A helical target asks a nanobody to match the ridges and grooves formed by its side chains. Where oily and charged groups lie close together, the binder must cover the former without leaving the latter buried and unpaired. The target here is an ESAT-6-like protein from Tsukamurella, possibly a single domain of it.

Target sequence: MHADLAAIRSASRDISDAHTAITEEWRTLADSAEQLFGGTWRGYAAKSYTEPWGECRRGYQDILDSLQFLGESVAKAAESYSKQERANTEDIASVTVKLNL

Starting nanobody: QVKLEESGGGSVQTGGSLRLTCAASGRTSIILVMGWFRQAPGKEREFVSGIFWSASLTGYADSVKGRFTISRDNAKNTVDLQMNSLKPEDTAIYYCAASGLLFISDDPTEYAYWGQGTQVTVSS

Predicted complex (target, then binder):
């Protein structure tokens, strides 16, 4: 079984793009929420939503943390695959030299 | 984890200017508010200024309005405090603070992340 290194690299890019998109979504949501509760910079109306906003923020952070962990795992898989491919190539070359002798 | 690092502190004469910068690094995506507090010897930490991530909302303590200007650069994850017409009573350690709240707060207990502080000294 050979893993397609190009597919691994594509997955890595997709994970990075998802992290960026979710960051942008979080900030767009924050802009909309701030405008809905607007008024003075002290934001008395926004204070009444501090607890549910905090839960929403933690959820976004958990997703971003999971994407970062997944990205690191994909990078480690790509490194391991590259090392295995080099080792297999060296073994085949070694066997070929012995047979020709 | 969010790391805040202040710079730009120092000594100036009355009427002088200083520019403080706070750089945020780490898990900065959730930060929506950044601001400045200050603490003079023997006093409690007091709010100076704050800014929302989009810069659509800024806040200033009455004692600094018209003299201080807060701004941010989201590409660099930095917030600057331009301090003009400095007075001896502005002498303090200035702290950068950050939160994920939807409002700029003058209550330091509502900020989750803090820098180490930078000294500002204004001499007569």
């Amino acid at each position: 079984m050979h893993a397609d290194l190009a597919a691994i690299r594509s997955a890595s890019r997709d994970i990075s793009d998802a992290h960026t998109a979710i960051t942008e979504e979080w900030r767009t949501l924050a802009d909309s929420a701030e405008q809905l509760f607007g008024g003075t910079w002290r934001g008395y109306a926004a204070k009444s939503y501090t607890e549910p906003w905090g839960e929403c923020r933690r959820g976004y952070q958990d997703i971003l943390d999971s994407l970062q962990f997944l990205g690191e795992s994909v990078a480690k898989a790509a490194e391991s695959y590259s090392k295995q491919e080099r080792a297999n190539t060296e073994d085949i070359a070694s066997v070929t030299v012995k047979l020709n002798l | 984890q969010v790391k805040l690092e202040e710079s730009g502190g120092g000594s100036v004469q009355t009427g002088g200017s200083l520019r403080l910068t706070c750089a945020a690094s780490g898990r900065t995506s959730i930060i929506l508010v950044m601001g400045w507090f200050r603490q003079a010897p023997g006093k409690e930490r007091e709010f100076v200024s704050g800014i929302f991530w989009s810069a659509s909302l800024t806040g200033y303590a009455d004692s600094v309005k018209g003299r201080f200007t807060i701004s941010r650069d989201n590409a660099k994850n930095t917030v600057d405090l331009q301090m003009n017409s400095l007075k001896p009573e502005d002498t303090a350690i200035y702290y950068c603070a950050a939160s994920g709240l939807l409002f700029i707060s003058d209550d330091p207990t509502e900020y989750a992340y803090w820098g180490q502080g930078t000294q500002v000294t204004v001499s007569s």

Structures and outcomes alike come from a computer model, with no assay behind them. Numbering runs sequentially along each chain rather than by an antibody scheme. Substitutions are always in the binder, and each variant is compared with the parent, the best design so far.

## Variant 1

The starting design has no reliable pose, and so no contacts to assign. It receives Ile30→Leu in CDR1, Phe52→Ser in CDR2, and Ile104→Met and Ala112→Asp in CDR3.

The predicted effect is positive, and this becomes the parent. Leu30 nestles among target Trp26, Tyr60, Gln61 and Leu64, while Met104 lies on target Trp41. Ser52 hydrogen-bonds to target Glu34, and Asp112 forms a salt bridge with target Arg57. Each pairing suits its surroundings, but none can be credited alone.

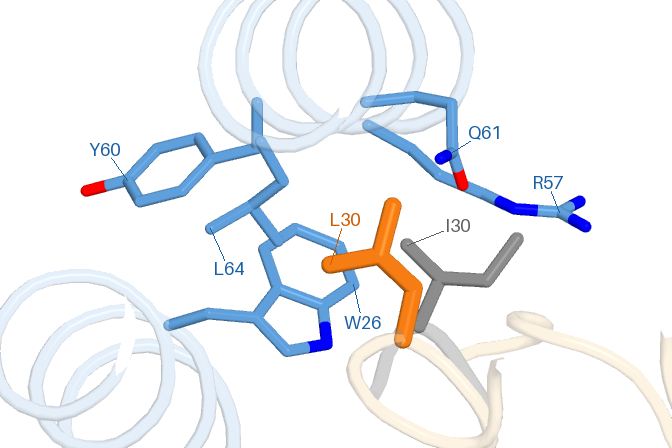
Ile30→Leu near target Trp26, Tyr60, Gln61 and Leu64, with the old side chain gray, the new one orange and target residues blue. Each close-up shows one of several predicted models, with close polar atoms joined by dashes; the text goes by what most predictions agree on, which may be fewer bonds.

## Variant 2

Val33→Thr, Gly100→Lys, Leu102→Phe and Met104→Ile come together. Val33 has no lasting contact. Gly100's backbone hydrogen-bonds to target Trp53, Leu102 rests on target Ala33, Phe37 and Trp53, and Met104 covers target Trp41.

Predicted affinity falls. The binder docks differently, with Lys100 on target Thr20, Phe102 around target Ser16, His19 and Gln68, and Ile104 disengaged. Lysine may not fit where glycine approached the tryptophan.

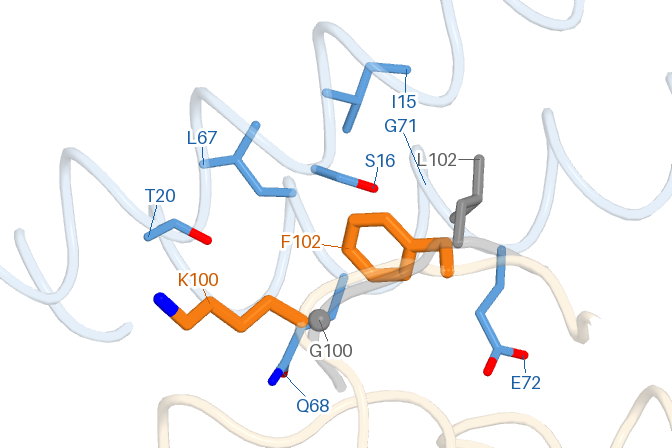
Leu102→Phe and Gly100→Lys, old binder superimposed, near target Ser16, Thr20 and Gln68.

## Variant 3

The substitutions are Leu30→Phe, Ser54→Thr, Phe103→Leu and Asp106→His. Leu30 occupies the target's Trp26 patch, Ser54 bonds to target Glu34, Phe103 meets target Phe37, and Asp106 has no steady partner.

The set is predicted to be severely damaging. No credible pose remains, so crowding at position 30 is only one possible cause.

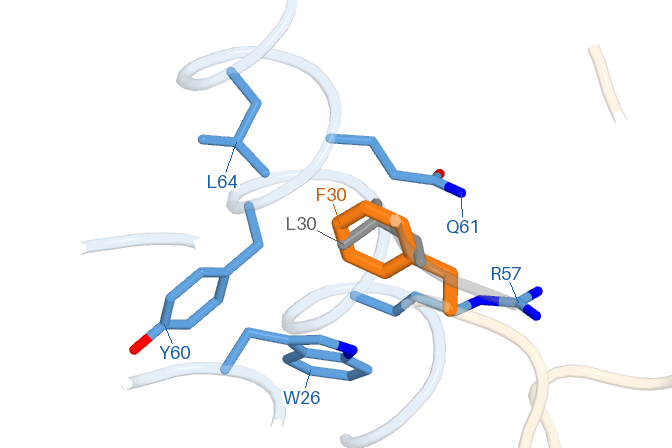
Leu30→Phe beside target Trp26, Tyr60 and Leu64.

## Variant 4

Ser29→Gly and Leu32→Gly join Ser52→His and Ser56→Thr. Ser29 touches target Thr23 and Arg27, Leu32 lies against target Trp26, Ala30 and Trp53, and both CDR2 serines bond to target Glu34.

By the model, this variant is far less likely to bind, and it has no dependable pose. The glycines probably remove packing and loosen CDR1.

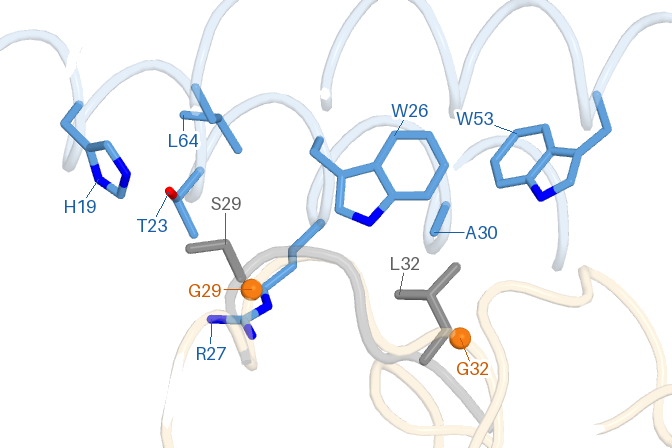
Ser29→Gly and Leu32→Gly near target Thr23, Trp26 and Trp53.

## Variant 5

Next come Thr28→Tyr, Trp53→Gln, Ser56→Tyr and Met104→Ile. Thr28 and the binder's Trp53 both engage target Arg27, by backbone hydrogen bond and packing respectively. Ser56 bonds to target Glu34, and Met104 meets target Trp41.

The predicted effect is strongly negative, with no settled pose. Losing an aromatic face against arginine may contribute.

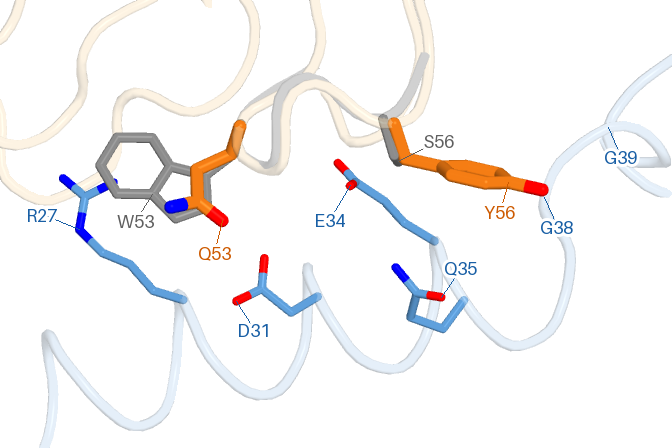
Trp53→Gln and Ser56→Tyr near target Arg27, Asp31 and Glu34.

## Variant 6

Leu30→Tyr, Leu32→Gly, Ser54→Tyr and Leu101→Tyr alter all three loops. Leu30 and Leu32 share target Trp26, Ser54 bonds to target Glu34, and Leu101 grazes target Trp53.

Predicted affinity drops sharply, and the model cannot place the binder confidently. The changes plausibly overfill some spaces while emptying another.

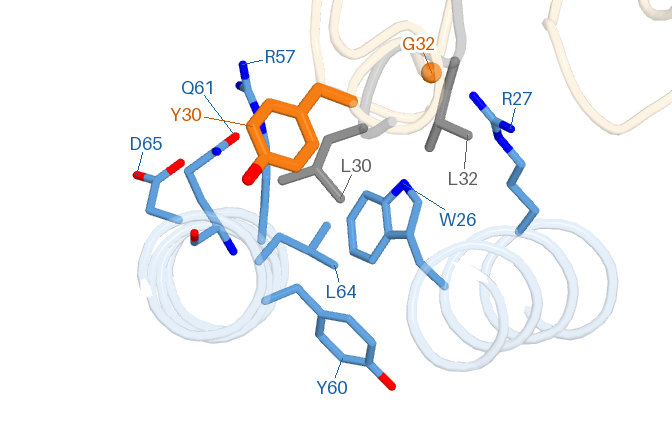
Leu30→Tyr and Leu32→Gly near target Trp26, Tyr60 and Leu64.

## Variant 7

This variant combines Leu32→Asp, Trp53→Arg, Gly100→Leu and Leu102→Phe. The original residues at 32, 100 and 102 all contact target Trp53, while the binder's Trp53 leans on target Arg27.

The combination is predicted to be very damaging and leaves no clear pose. In the parent's arrangement, it would bury a carboxylate among tryptophans and set arginine against arginine, both likely costs.

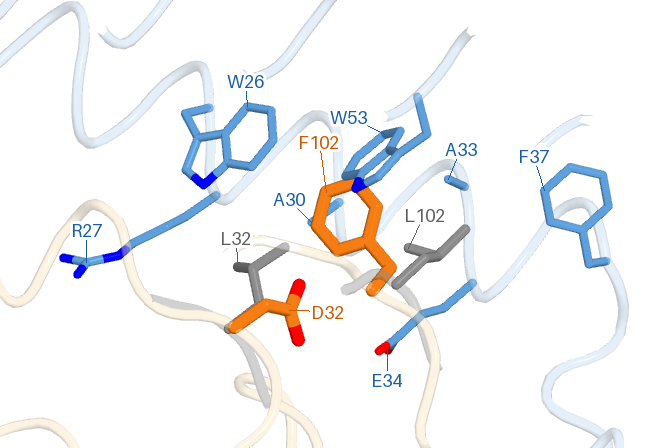
Leu102→Phe and Leu32→Asp near target Trp26, Phe37 and Trp53.

## Variant 8

Phe103→Leu replaces a ring lying on target Phe37, and Asp106→Ser changes a residue with no steady contact.

The model finds binding much less likely and offers no reliable pose. Lost aromatic packing is a reasonable suspect, although Asp106, also replaced in variant 3, could support the loop's shape.

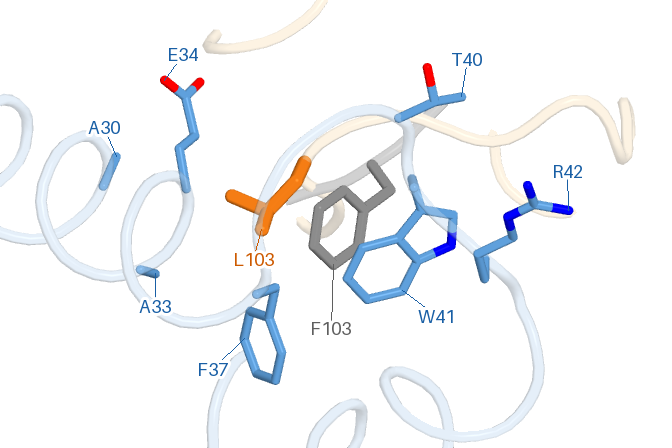
Phe103→Leu near target Phe37 and Trp41.

## Variant 9

Leu30→Arg introduces charge beside target Trp26, Tyr60 and Leu64. Glu110→Arg reverses a charge that has no regular target partner.

Predicted affinity falls steeply, and the pose becomes uncertain. Arginine probably suits this largely hydrophobic patch poorly, though the charge reversal may also matter.

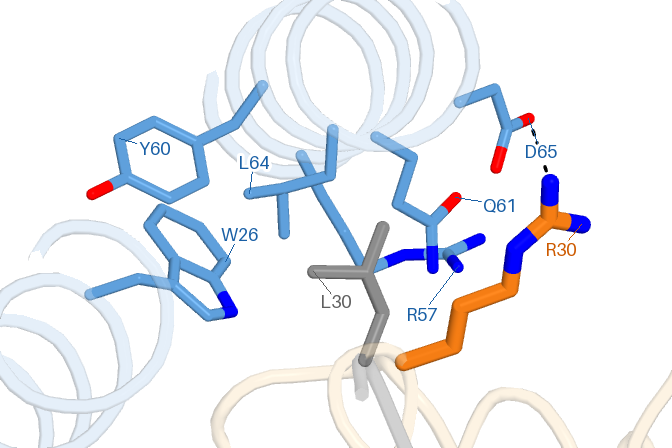
Leu30→Arg near target Trp26, Arg57, Tyr60 and Leu64.

## Variant 10

Ser29→Asp changes a contact with target Thr23 and Arg27, and Met104→Ile changes one with target Trp41.

The predicted effect is negative. Asp29 hydrogen-bonds to target Trp26 and Tyr60, but Leu30 and Leu32 both stop packing on that tryptophan, and Ile104 only brushes target Trp41. The new polar bonds apparently fail to repay the lost burial.

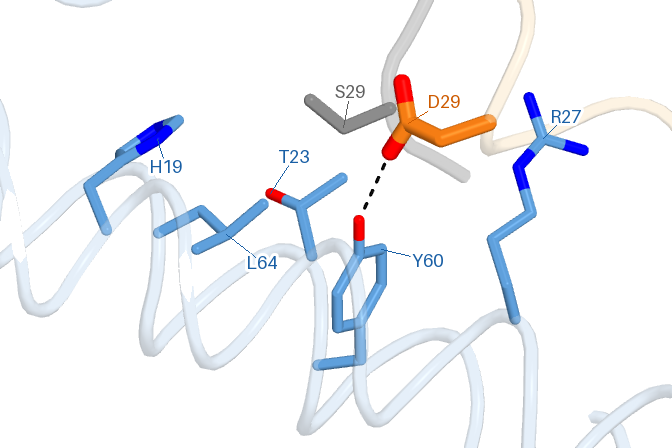
Ser29→Asp near target Thr23, Arg27 and Tyr60.

## Variant 11

Val33→Thr and Leu102→Phe return as a pair. Val33 makes no steady contact, while Leu102 touches target Ala33, Phe37 and Trp53.

The pair is predicted to be advantageous and is carried forward. Phe102 keeps those partners and adds target Ala30, Glu34 and Ala46. Binder Leu57 gains packing, Phe103 shifts from target Phe37 toward Lys47, and Thr28 and Ser54 lose hydrogen bonds. Thr33 stays uninvolved, so the ring probably helps by filling the groove better. Variant 2's decline therefore seems to depend on its other substitutions.

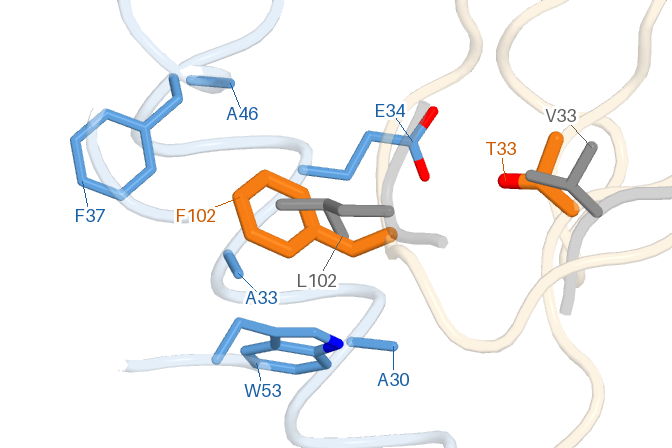
Leu102→Phe and Val33→Thr near target Ala33, Phe37 and Trp53.

## Variant 12

Leu30→Met changes the residue against target Trp26, Tyr60, Gln61 and Leu64. Gly59→Ile adds bulk where the binder just reaches target Trp41.

Predicted affinity falls markedly. Met30 reaches target Arg57 but loses target Leu64 and the backbone bond to target Trp26. Ile59 packs on target Trp41, while binder Leu57 loses its contacts, perhaps displaced. A new salt bridge from Asp106 to target Arg42 does not compensate.

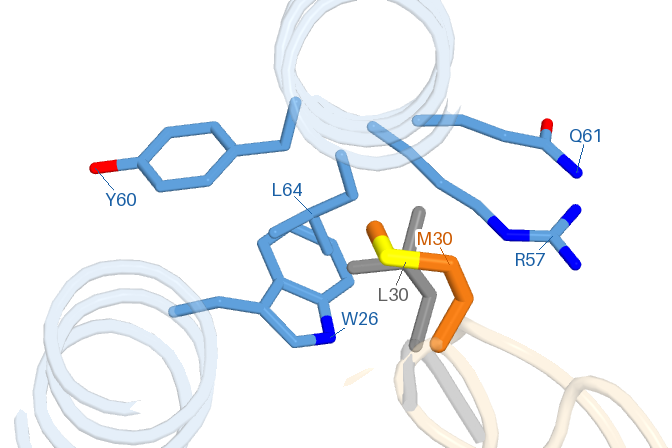
Leu30→Met near target Trp26, Arg57 and Leu64.

## Variant 13

Leu57→Tyr, Phe103→Glu, Met104→Ile and Glu110→Trp are combined. On the target, Leu57 touches Glu34, Thr40 and Trp41; Phe103 touches Ala46 and Lys47; Met104 covers Trp41; and Glu110 skims Thr50.

This variant is less likely to bind, by the model. Trp110 packs on target Thr50, but Tyr57 leaves target Trp41, Ile104 hardly reaches it, and Glu103 forms no salt bridge with target Lys47. Phe102 also loses packing, suggesting a looser fit overall.

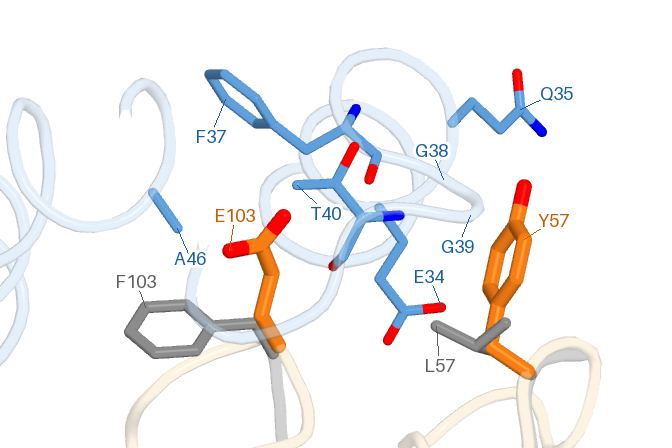
Leu57→Tyr and Phe103→Glu near target Glu34, Gly38 and Ala46.

## Variant 14

Leu30→Met, Leu32→Ile, Gly100→Val and Met104→Val all introduce nonpolar side chains. The leucines flank target Trp26, Gly100 bonds to target Trp53, and Met104 meets target Trp41.

The predicted effect is heavily negative, with no trustworthy pose. Shape evidently matters as well as hydrophobicity, and branching near the backbone may disturb these loops.

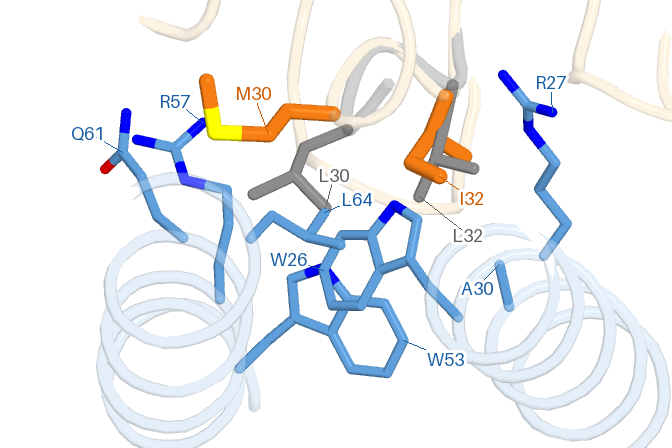
Leu30→Met and Leu32→Ile near target Trp26, Ala30 and Trp53.

## Variant 15

CDR3 receives Gly100→Leu, Leu101→Tyr, Met104→Ile and Asp112→Gln. The old residues respectively bond to target Trp53, graze target Thr50 and Trp53, cover target Trp41, and pair with target Arg57.

These are predicted to be highly damaging, and no convincing pose survives. Crowding at position 100 and loss of the salt bridge are both plausible causes.

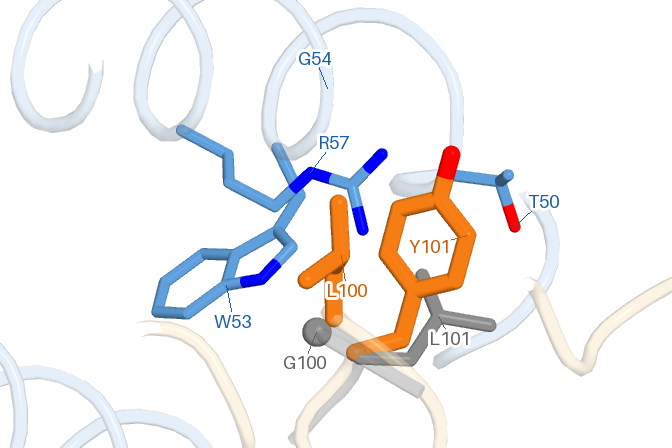
Leu101→Tyr and Gly100→Leu near target Thr50, Trp53 and Arg57.

## Variant 16

The substitutions are Thr28→Ile, Leu57→Arg, Ser99→Thr and Met104→Ile. Thr28 skims target Arg27, Leu57 touches target Glu34, Thr40 and Trp41, Ser99 has no steady contact, and Met104 lies on target Trp41.

Predicted affinity rises, and all four are kept. The binder's Arg57 packs on target Glu34 and hydrogen-bonds to the backbone of target Phe37. Ile104 holds target Trp41, while Ile28 and Thr99 make only glancing contacts. A cation near glutamate may help, though its contribution is not isolated.

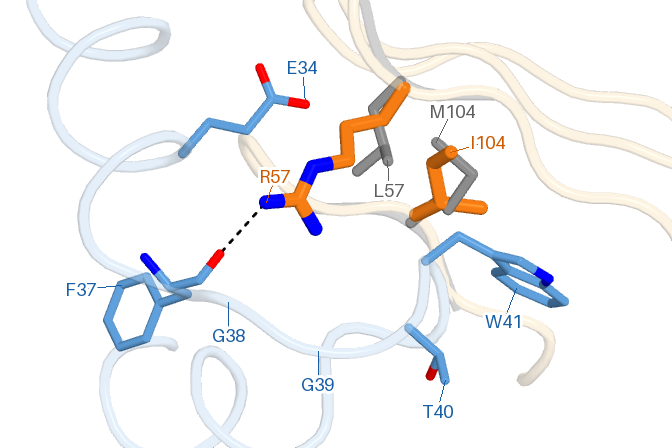
Leu57→Arg and Met104→Ile near target Glu34, Phe37 and Trp41.

## What the target favors

Variant 16 is the best overall. It is predicted to bind far better than the start, with moderate confidence in its interface.

Final nanobody: QVKLEESGGGSVQTGGSLRLTCAASGRISLILTMGWFRQAPGKEREFVSGISWSASRTGYADSVKGRFTISRDNAKNTVDLQMNSLKPEDTAIYYCAATGLFFISDDPTEYDYWGQGTQVTVSS

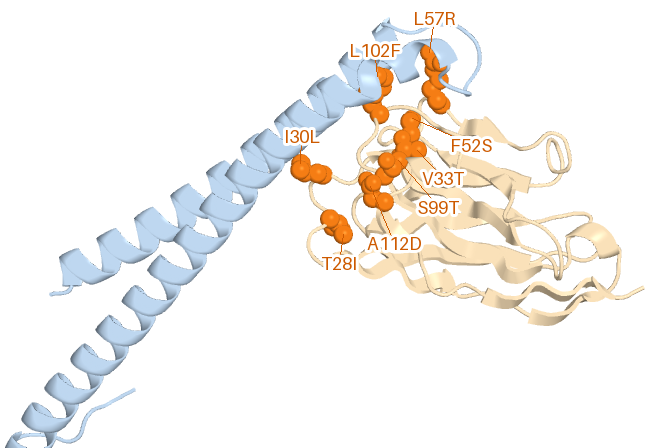
The final complex, with target pale blue, binder pale orange and side chains that differ from the start as orange spheres.

The predictions favor close hydrophobic packing around the target's aromatics. Binder Leu30 and Leu32 flank target Trp26, Phe102 fills the space by target Phe37 and Trp53, and Phe103 lies on target Ala46 and Lys47. Target Trp41 accepts methionine or isoleucine at binder position 104, depending on the other substitutions, and also meets framework Phe47.

Around this core, the model favors complementary partners for target charges. Binder Ser52, Ser56 and Arg57 attend target Glu34, and binder Trp53 lies on target Arg27. Salt bridges join binder Asp112 to target Arg57 and binder Arg27 to target Asp65.

The predictions argue against replacing Leu30, Leu32 or Phe103, adding a side chain at Gly100, or trading burial of target Trp26 for polar bonds. Every variant combines substitutions, so these cautions describe patterns rather than isolated effects.